The target was a Rho guanine nucleotide exchange factor from Lachnospiraceae, possibly a single domain of it.

Target sequence: MKEFVDIEISGSHLRYDENDPIAVNISGNHYIDGDIHKITYVEEAQGFDEIILNTIIVKKNRVEIIKEGVVNSRMVFANNTRYKTIYDTPFGRLDMETETKLLLIDMSEEEINVYVEYILYIEGDRASNSKMRIHIVEAVDRVDNKGG

Starting minibinder sequence: MDAKEITEKFKEILEILEKLLEKSGSKEVLELFRNVLRKFALFWEFYSYGDVDLDEAAKELEKLAKRAAKALEKQ

Here is the predicted structure of the unmutated complex.
């Protein structure tokens, strides 16, 4: 997989009436460090006039999503795992926990597909039942076609 | 309201409650502050994943603003 990627992220926690799924589409970077795939992209924190750097780390049976910037967090997903972390904001820290119910990872030379079902807890209280899909593909636009 | 306006409003509410906490240390203000902070964190997590209904978030925000205004009036 080349360094430049297109990333599509789609989440769902309580959508009964959604006819068309809503997804976030972002350009980002991909590189390999040993057996570890690292995907980075920038998220604009518009209400803070700053950015948040996102890092998605993908291994055979584990996905991590790390946010750094005006908010800081690390979410870890692996089958049969509950993971406790700190969600750090300018207004204080929150104890956060994820309970992975299902994690599916499918990787090829050209794309990475992640599907996760999890329960999110904040300060010990169940906050959501969530599903998330992450699809990462080689950027096939002008840069890849002309450079490749 | 768009996501930027919602975030600005969350910041305003949290700033008001933070100042009230510094002044009074009230358990009720602390619980409201923690609740608003929790809602803010959830909003950002869901927004990051394309998983937020902006109209519903704005309605929840209006309720939180009214509670914060009541807390301010008791001061």
């Amino acid at each position: 997989m080349k360094e430049f990627v297109d990333i599509e992220i789609s989440g769902s926690h309580l959508r009964y009436d959604e006819n068309d799924p809503i997804a976030v589409n972002i350009s980002g970077n991909h590189y390999i460090d040993g057996d570890i795939h690292k995907i980075t992209y920038v998220e604009e924190a518009q209400g803070f006039d700053e950015i948040i750097l996102n890092t998605i780390i993908v291994k055979k049976n584990r996905v991590e999503i790390i946010k750094e910037g005006v908010v800081n967090s690390r979410m870890v997903f692996a089958n049969n795992t509950r993971y406790k972390t700190i969600y750090d904001t300018p207004f204080g820290r929150l104890d956060m926990e994820t309970e992975t119910k299902l994690l599916l990872i499918d990787m090829s030379e050209e794309e990475i597909n992640v599907y996760v079902e999890y329960i999110l807890y904040i300060e010990g209280d169940r906050a959501s039942n969530s599903k998330m899909r992450i699809h990462i593909v080689e950027a096939v636009d002008r840069v890849d076609n002309k450079g490749g | 309201m768009d996501a930027k306006e919602i975030t600005e409003k969350f910041k305003e509410i949290l700033e008001i409650l933070e100042k009230l906490l510094e002044k009074s240390g009230s358990k009720e203000v602390l619980e409201l502050f923690r609740n608003v902070l929790r809602k803010f964190a959830l909003f950002w997590e869901f927004y990051s994943y394309g998983d937020v209904d902006l109209d519903e978030a704005a309605k929840e925000l209006e309720k939180l603003a009214k509670r914060a205004a009541k807390a301010l009036e008791k001061q």

The structures and binding effects described here, however plausible, were computed and not measured.

Under the first trial's substitutions, R34H and D51E, the interface was predicted to become weaker. In the binder's second helix, R34 had formed a salt bridge with target E123 and a hydrogen bond to the backbone of target R93; the shorter histidine held neither. In the following loop, E51 still hydrogen-bonded to target H13 but lost aspartate's bonds to the S12 and H13 backbone. The starting design remained the incumbent.

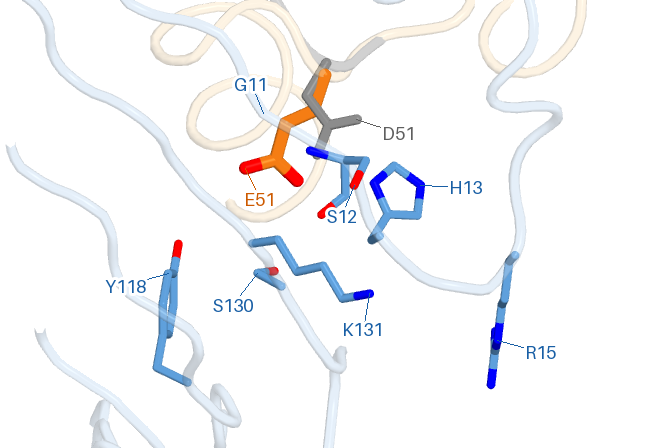
D51E beside target G11, S12 and H13, with the old side chain gray, the new one orange and target residues blue. Each close-up shows one of several predicted models, with close polar atoms joined by dashes; the text goes by what most predictions agree on, which may be fewer bonds.

The E15L and S48E variant lost predicted affinity. Leucine in the first helix lay against target F91, as glutamate had. Binder S48 had hydrogen-bonded to target E43 and K67; its replacement paired with K67 and bonded to target Y41, but brought negative charge near E43. That repulsion may have outweighed the gains.

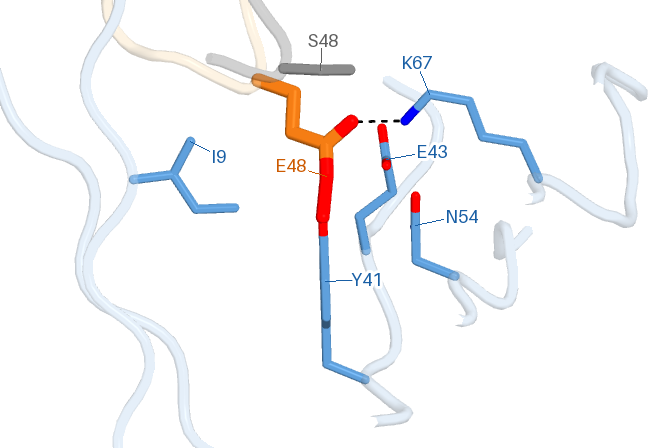
S48E near target Y41, E43 and K67.

With F33V and R34Y, the design was a worse predicted binder than the incumbent. Valine gave up a marginal contact with target F91. Tyrosine rested on target L94 but lost the bonds to R93 and E123, suggesting again that arginine's reach and charge mattered.

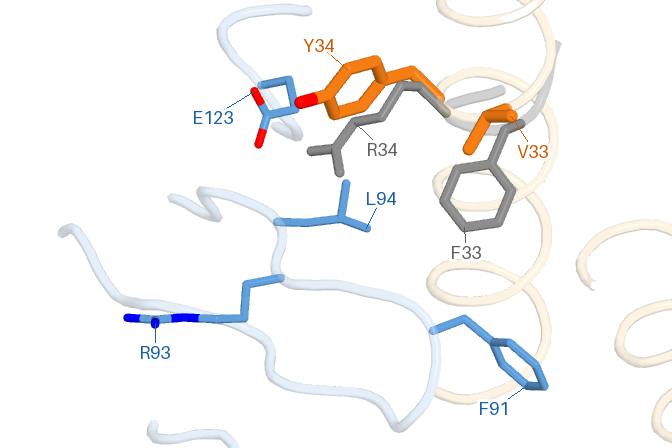
R34Y and F33V near target F91, R93, L94 and E123.

When the binder underwent F33L and F40Q, the complex was expected to form less readily. Neither new side chain touched the target consistently. Binder F33 had only grazed target F91, whereas F40 had leaned on target F48, so losing that aromatic pairing was the likelier cost.

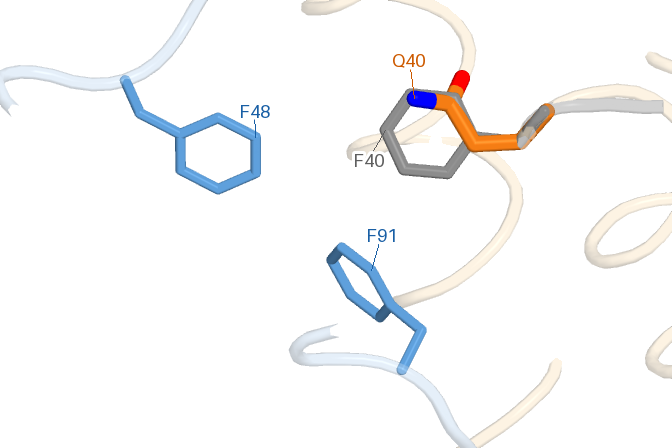
F40Q near target F48 and F91.

A41P and D51E together greatly weakened predicted binding. Proline kept alanine's contact with target Y87 and added L94, but it lacks an amide hydrogen and probably strained the second helix. Consistent with this, binder R34 lost its bond to target R93, and binder R38 left target I122. E51 retained only its contact with target G11.

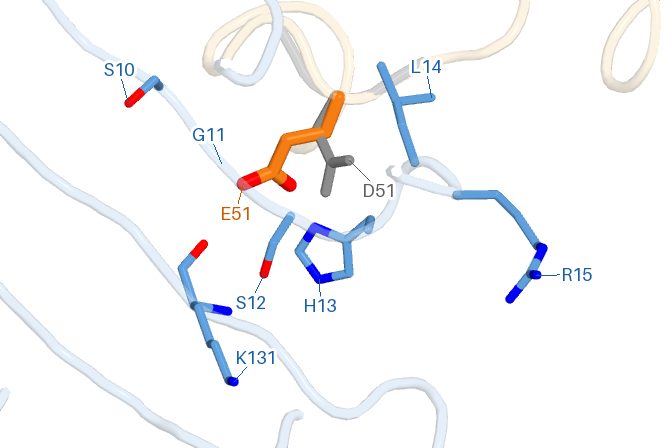
D51E beside target G11, S12 and H13.

Under Y49F and D51W, the modelled interface became weaker. Binder Y49 had nestled against target I9 and M132, with a backbone-to-backbone hydrogen bond to target G11; phenylalanine kept only M132. Tryptophan covered target G11 through H13 and reached I22, but without aspartate's hydrogen bonds. Either substitution could have been responsible.

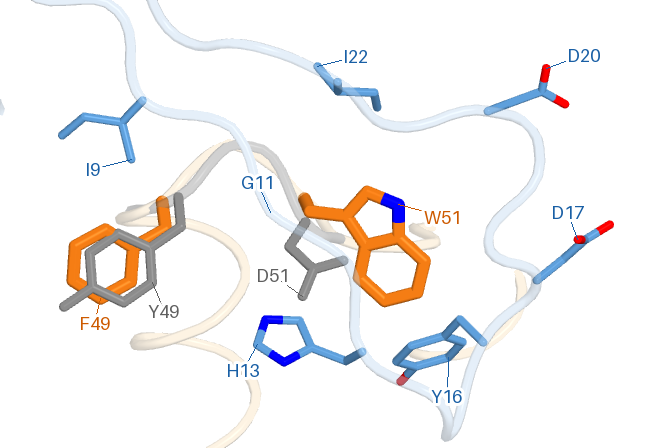
Y49F and D51W near target I9, G11, H13 and I22.

The F33L and Y49K variant roughly kept its predicted affinity. Leucine again lost the faint contact with target F91. Lysine, whose stem is hydrocarbon, preserved the packing on target I9 and M132 and the backbone bond to G11, so a ring appeared dispensable here. Binder S48 lost its hydrogen bonds while binder E45 gained contact with target M75. The incumbent stayed.

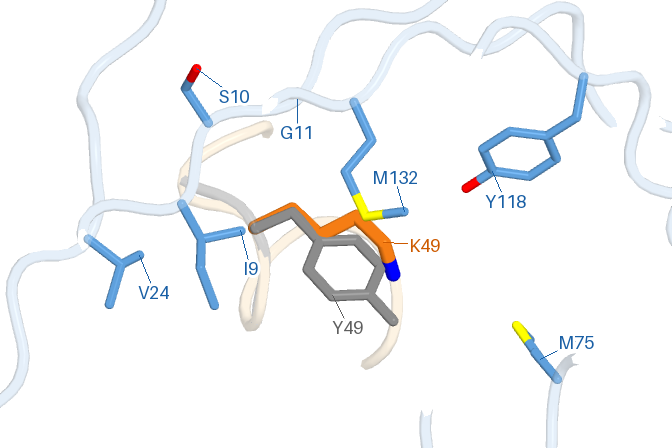
Y49K among target I9, G11 and M132.

With K11R and Y49V, the design was about as good a predicted binder as the incumbent, and did not replace it. In the first helix, arginine reproduced lysine's hydrogen bond to the target G47 backbone and its packing on target F48 and F91. Valine lost target M132 but kept I9 and the bond to G11, perhaps the more important features.

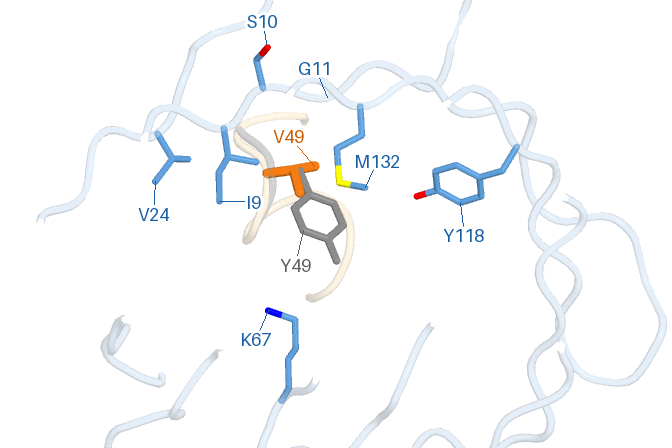
Y49V near target I9, G11 and M132.

After R34Y and E45R, the complex was predicted to form less readily. Tyrosine once more traded the polar bonds of binder R34 for contact with target L94. R45 left target Y87 for M75, M96 and L120 and hydrogen-bonded to Y118. A charge among these nonpolar residues may have been costly, although the change at position 34 could alone have explained the result.

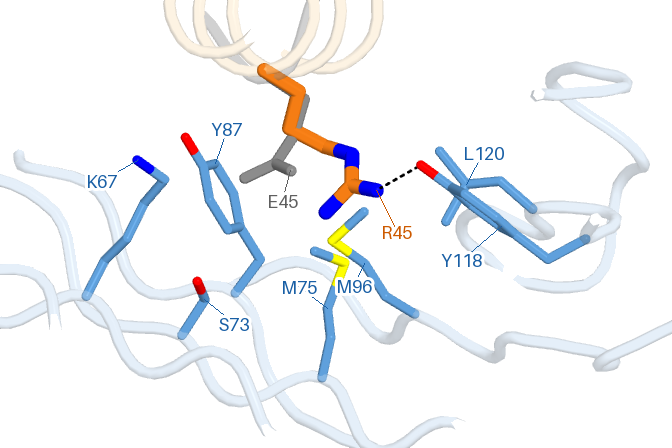
E45R among target M75, Y87, M96, Y118 and L120.

L14Q and L37M left predicted binding about as it was, and neither was retained. Glutamine met target F91 as leucine had. In the second helix, methionine preserved the contacts with target F91, G92 and L94, while binder F40 took over the one with T89. A flexible aliphatic chain seemed an adequate stand-in for leucine.

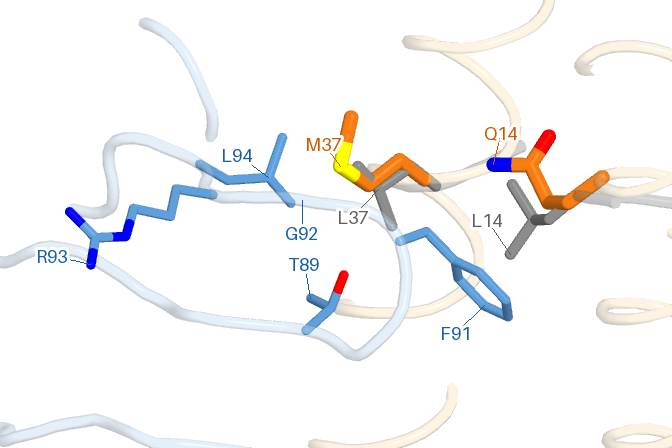
L37M and L14Q near target T89, F91, G92 and L94.

Under K4L and L37F, the computed interface became weaker. Position 4 only brushed target Q46 and G47 in either form. Phenylalanine added target R93 to leucine's contacts, but binder R34 lost its bond to that residue, and binder F46 and S48 lost target S128 and E43, respectively. The rigid ring may have disturbed the seating of the helix.

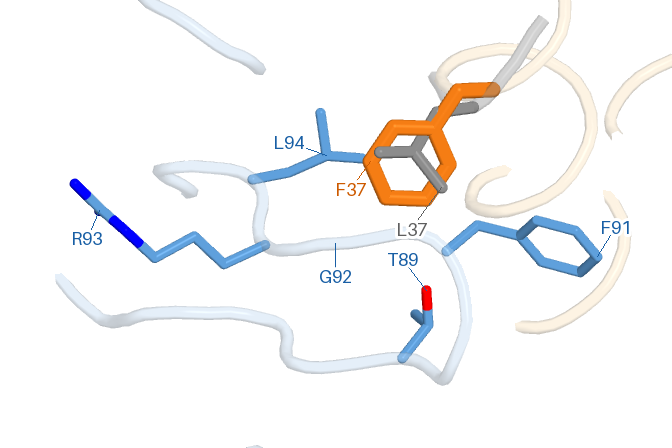
L37F against target T89, F91, G92, R93 and L94.

The W44L and E45I variant gained predicted affinity and became the incumbent. In the second helix, tryptophan had rested on target A45 and I52, whereas leucine only skimmed V71 and Y87. Isoleucine kept glutamate's contact with target Y87, and binder F46 and Y49 gained target L120 and M75, respectively. Removing a charge from this nonpolar surface plausibly helped, as might shedding tryptophan's bulk; the two effects were not separated.

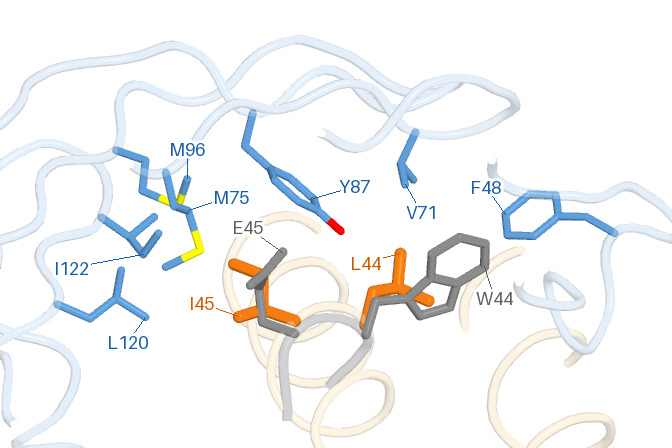
W44L and E45I near target V71, M75, Y87, M96 and L120.

With L37F and R38K, the design was a worse predicted binder than the new incumbent. Lysine kept arginine's contact with target I122 and added a salt bridge to D125. Phenylalanine extended leucine's contacts to target T89 and R93. The contacts did not explain the loss, though its recurrence with L37F pointed to the ring.

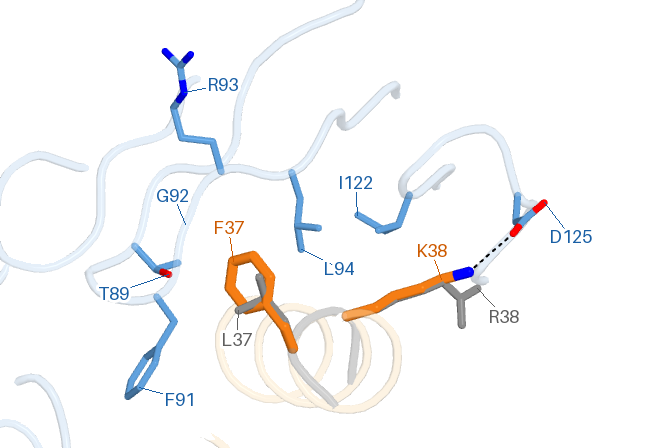
L37F and R38K near target T89, F91, R93, I122 and D125.

When the binder underwent F33I and F46L, the complex was expected to form less readily. Isoleucine lost the slight contact with target F91. Binder F46 had spanned target H13, L120 and S128, whereas leucine merely grazed S128 and S130. Despite new contacts elsewhere, it probably left this site underfilled.

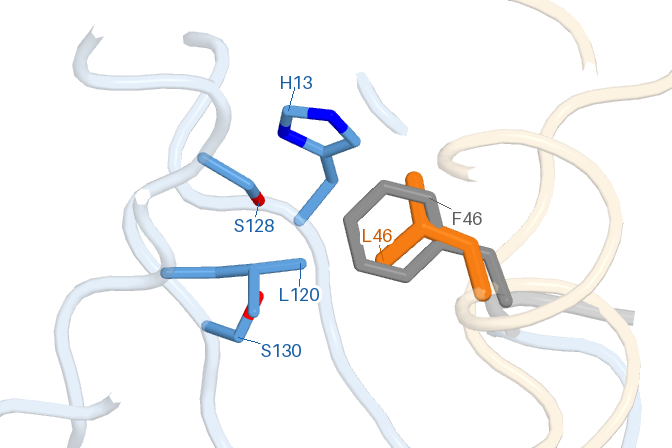
F46L near target H13, L120, S128 and S130.

F40I and Y49H weakened predicted binding. Isoleucine lost phenylalanine's packing on target F48 and F91. Histidine kept target M75, M132 and the backbone bond to G11, and hydrogen-bonded to Y118, but no longer touched I9. Both losses echoed earlier unfavorable trials, and either may have contributed.

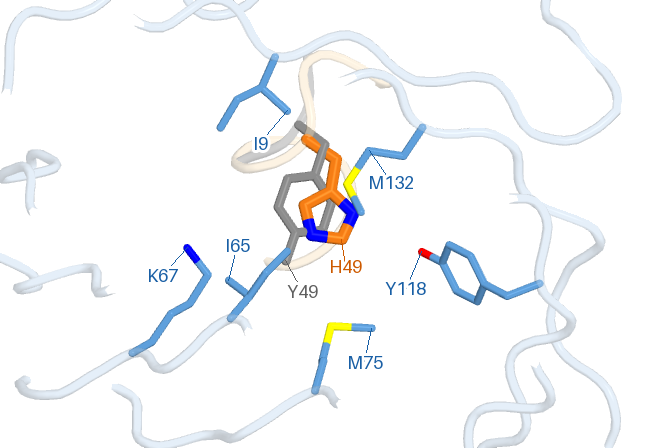
Y49H among target I9, M75, Y118 and M132.

Under T7G and E8K, the modelled interface became stronger, and this design became the incumbent. In the first helix, T7 had bonded to the target Q46 backbone and lain against Q46, G47 and F48; glycine scarcely touched that loop. Position 8 only brushed G47, before and after. Binder K4 gained a backbone hydrogen bond to Q46 and binder L44 also met Q46, while binder K11 lost its bond to G47. Glycine may have let the loop settle differently, or lysine may have suited the acidic target, but the contacts gave no clear explanation.

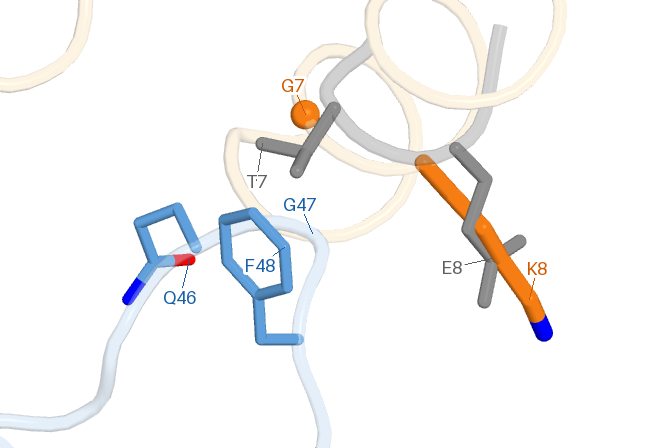
T7G and E8K beside target Q46, G47 and F48.

The N35E and R38K variant roughly kept its predicted affinity and was not carried forward. Position 35 made no lasting target contact in either form. K38 again stayed on target I122 and paired with D125, to no evident benefit, perhaps because water competes for surface salt bridges. Its tolerance here further implicated L37F in the earlier loss.

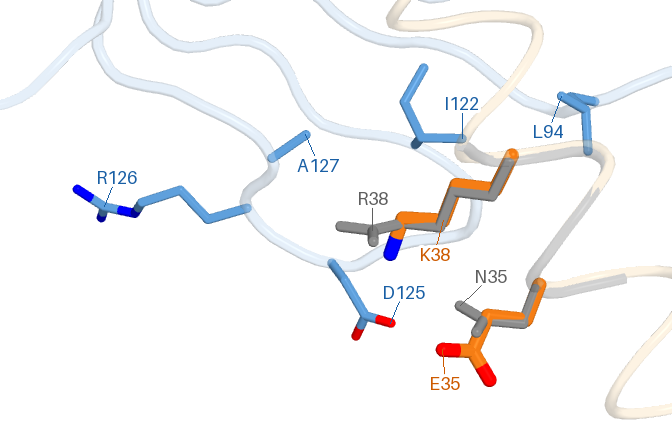
R38K and N35E near target I122 and D125.

With E18R and D51M, the design was about as good a predicted binder as the incumbent, which stayed. In the first helix, arginine turned a glancing contact with target F91 into fuller packing. Methionine lost aspartate's side-chain hydrogen bonds, but bonded to target H13 through its backbone and reached S130 and M132. The added packing may have compensated.

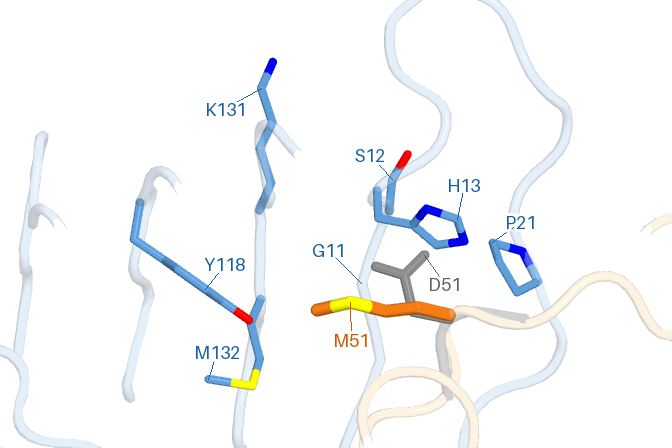
D51M near target G11, S12, H13 and M132.

The best design overall carried T7G, E8K, W44L and E45I. It was predicted to bind far better than the starting design, with a confidently modelled interface.

Final sequence: MDAKEIGKKFKEILEILEKLLEKSGSKEVLELFRNVLRKFALFLIFYSYGDVDLDEAAKELEKLAKRAAKALEKQ

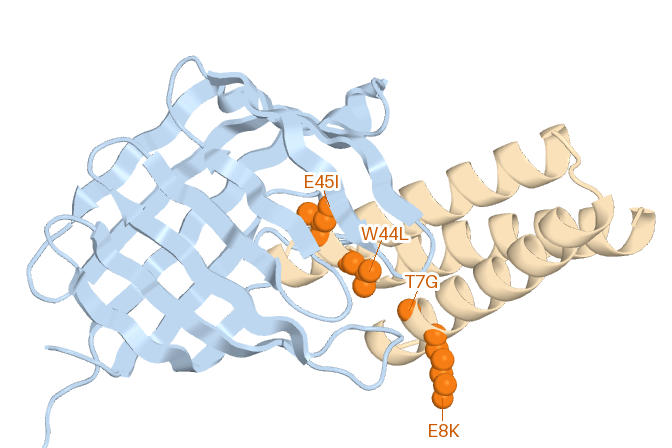
The final complex, with the target pale blue, the binder pale orange and side chains that differ from the start as orange spheres.

The predictions favored a largely nonpolar second helix with polar anchors, although paired substitutions left individual credit uncertain. They favored leucine or methionine at binder position 37 against target F91, G92 and L94, phenylalanine at 40 against target F48, and phenylalanine at 46 against target L120 and S128. Leucine at 44 with isoleucine at 45, the latter on target Y87 and M96, was preferred, as was glycine at 7 with lysine at 8.

The favored anchors were binder R34, bonded to target R93 and E123, and the backbone of binder position 49, bonded to target G11. Tyrosine, lysine and valine, which all maintained contact with target I9, were acceptable at 49. Position 51 accommodated aspartate, bonded to the target S12 and H13 backbone, or methionine with broader packing.

Above all, the predictions argued against the combination of proline at binder position 41 and glutamate at 51. They also disfavored designs that replaced R34, F40 or F46, put phenylalanine at 37, or set a glutamate at 48 beside target E43.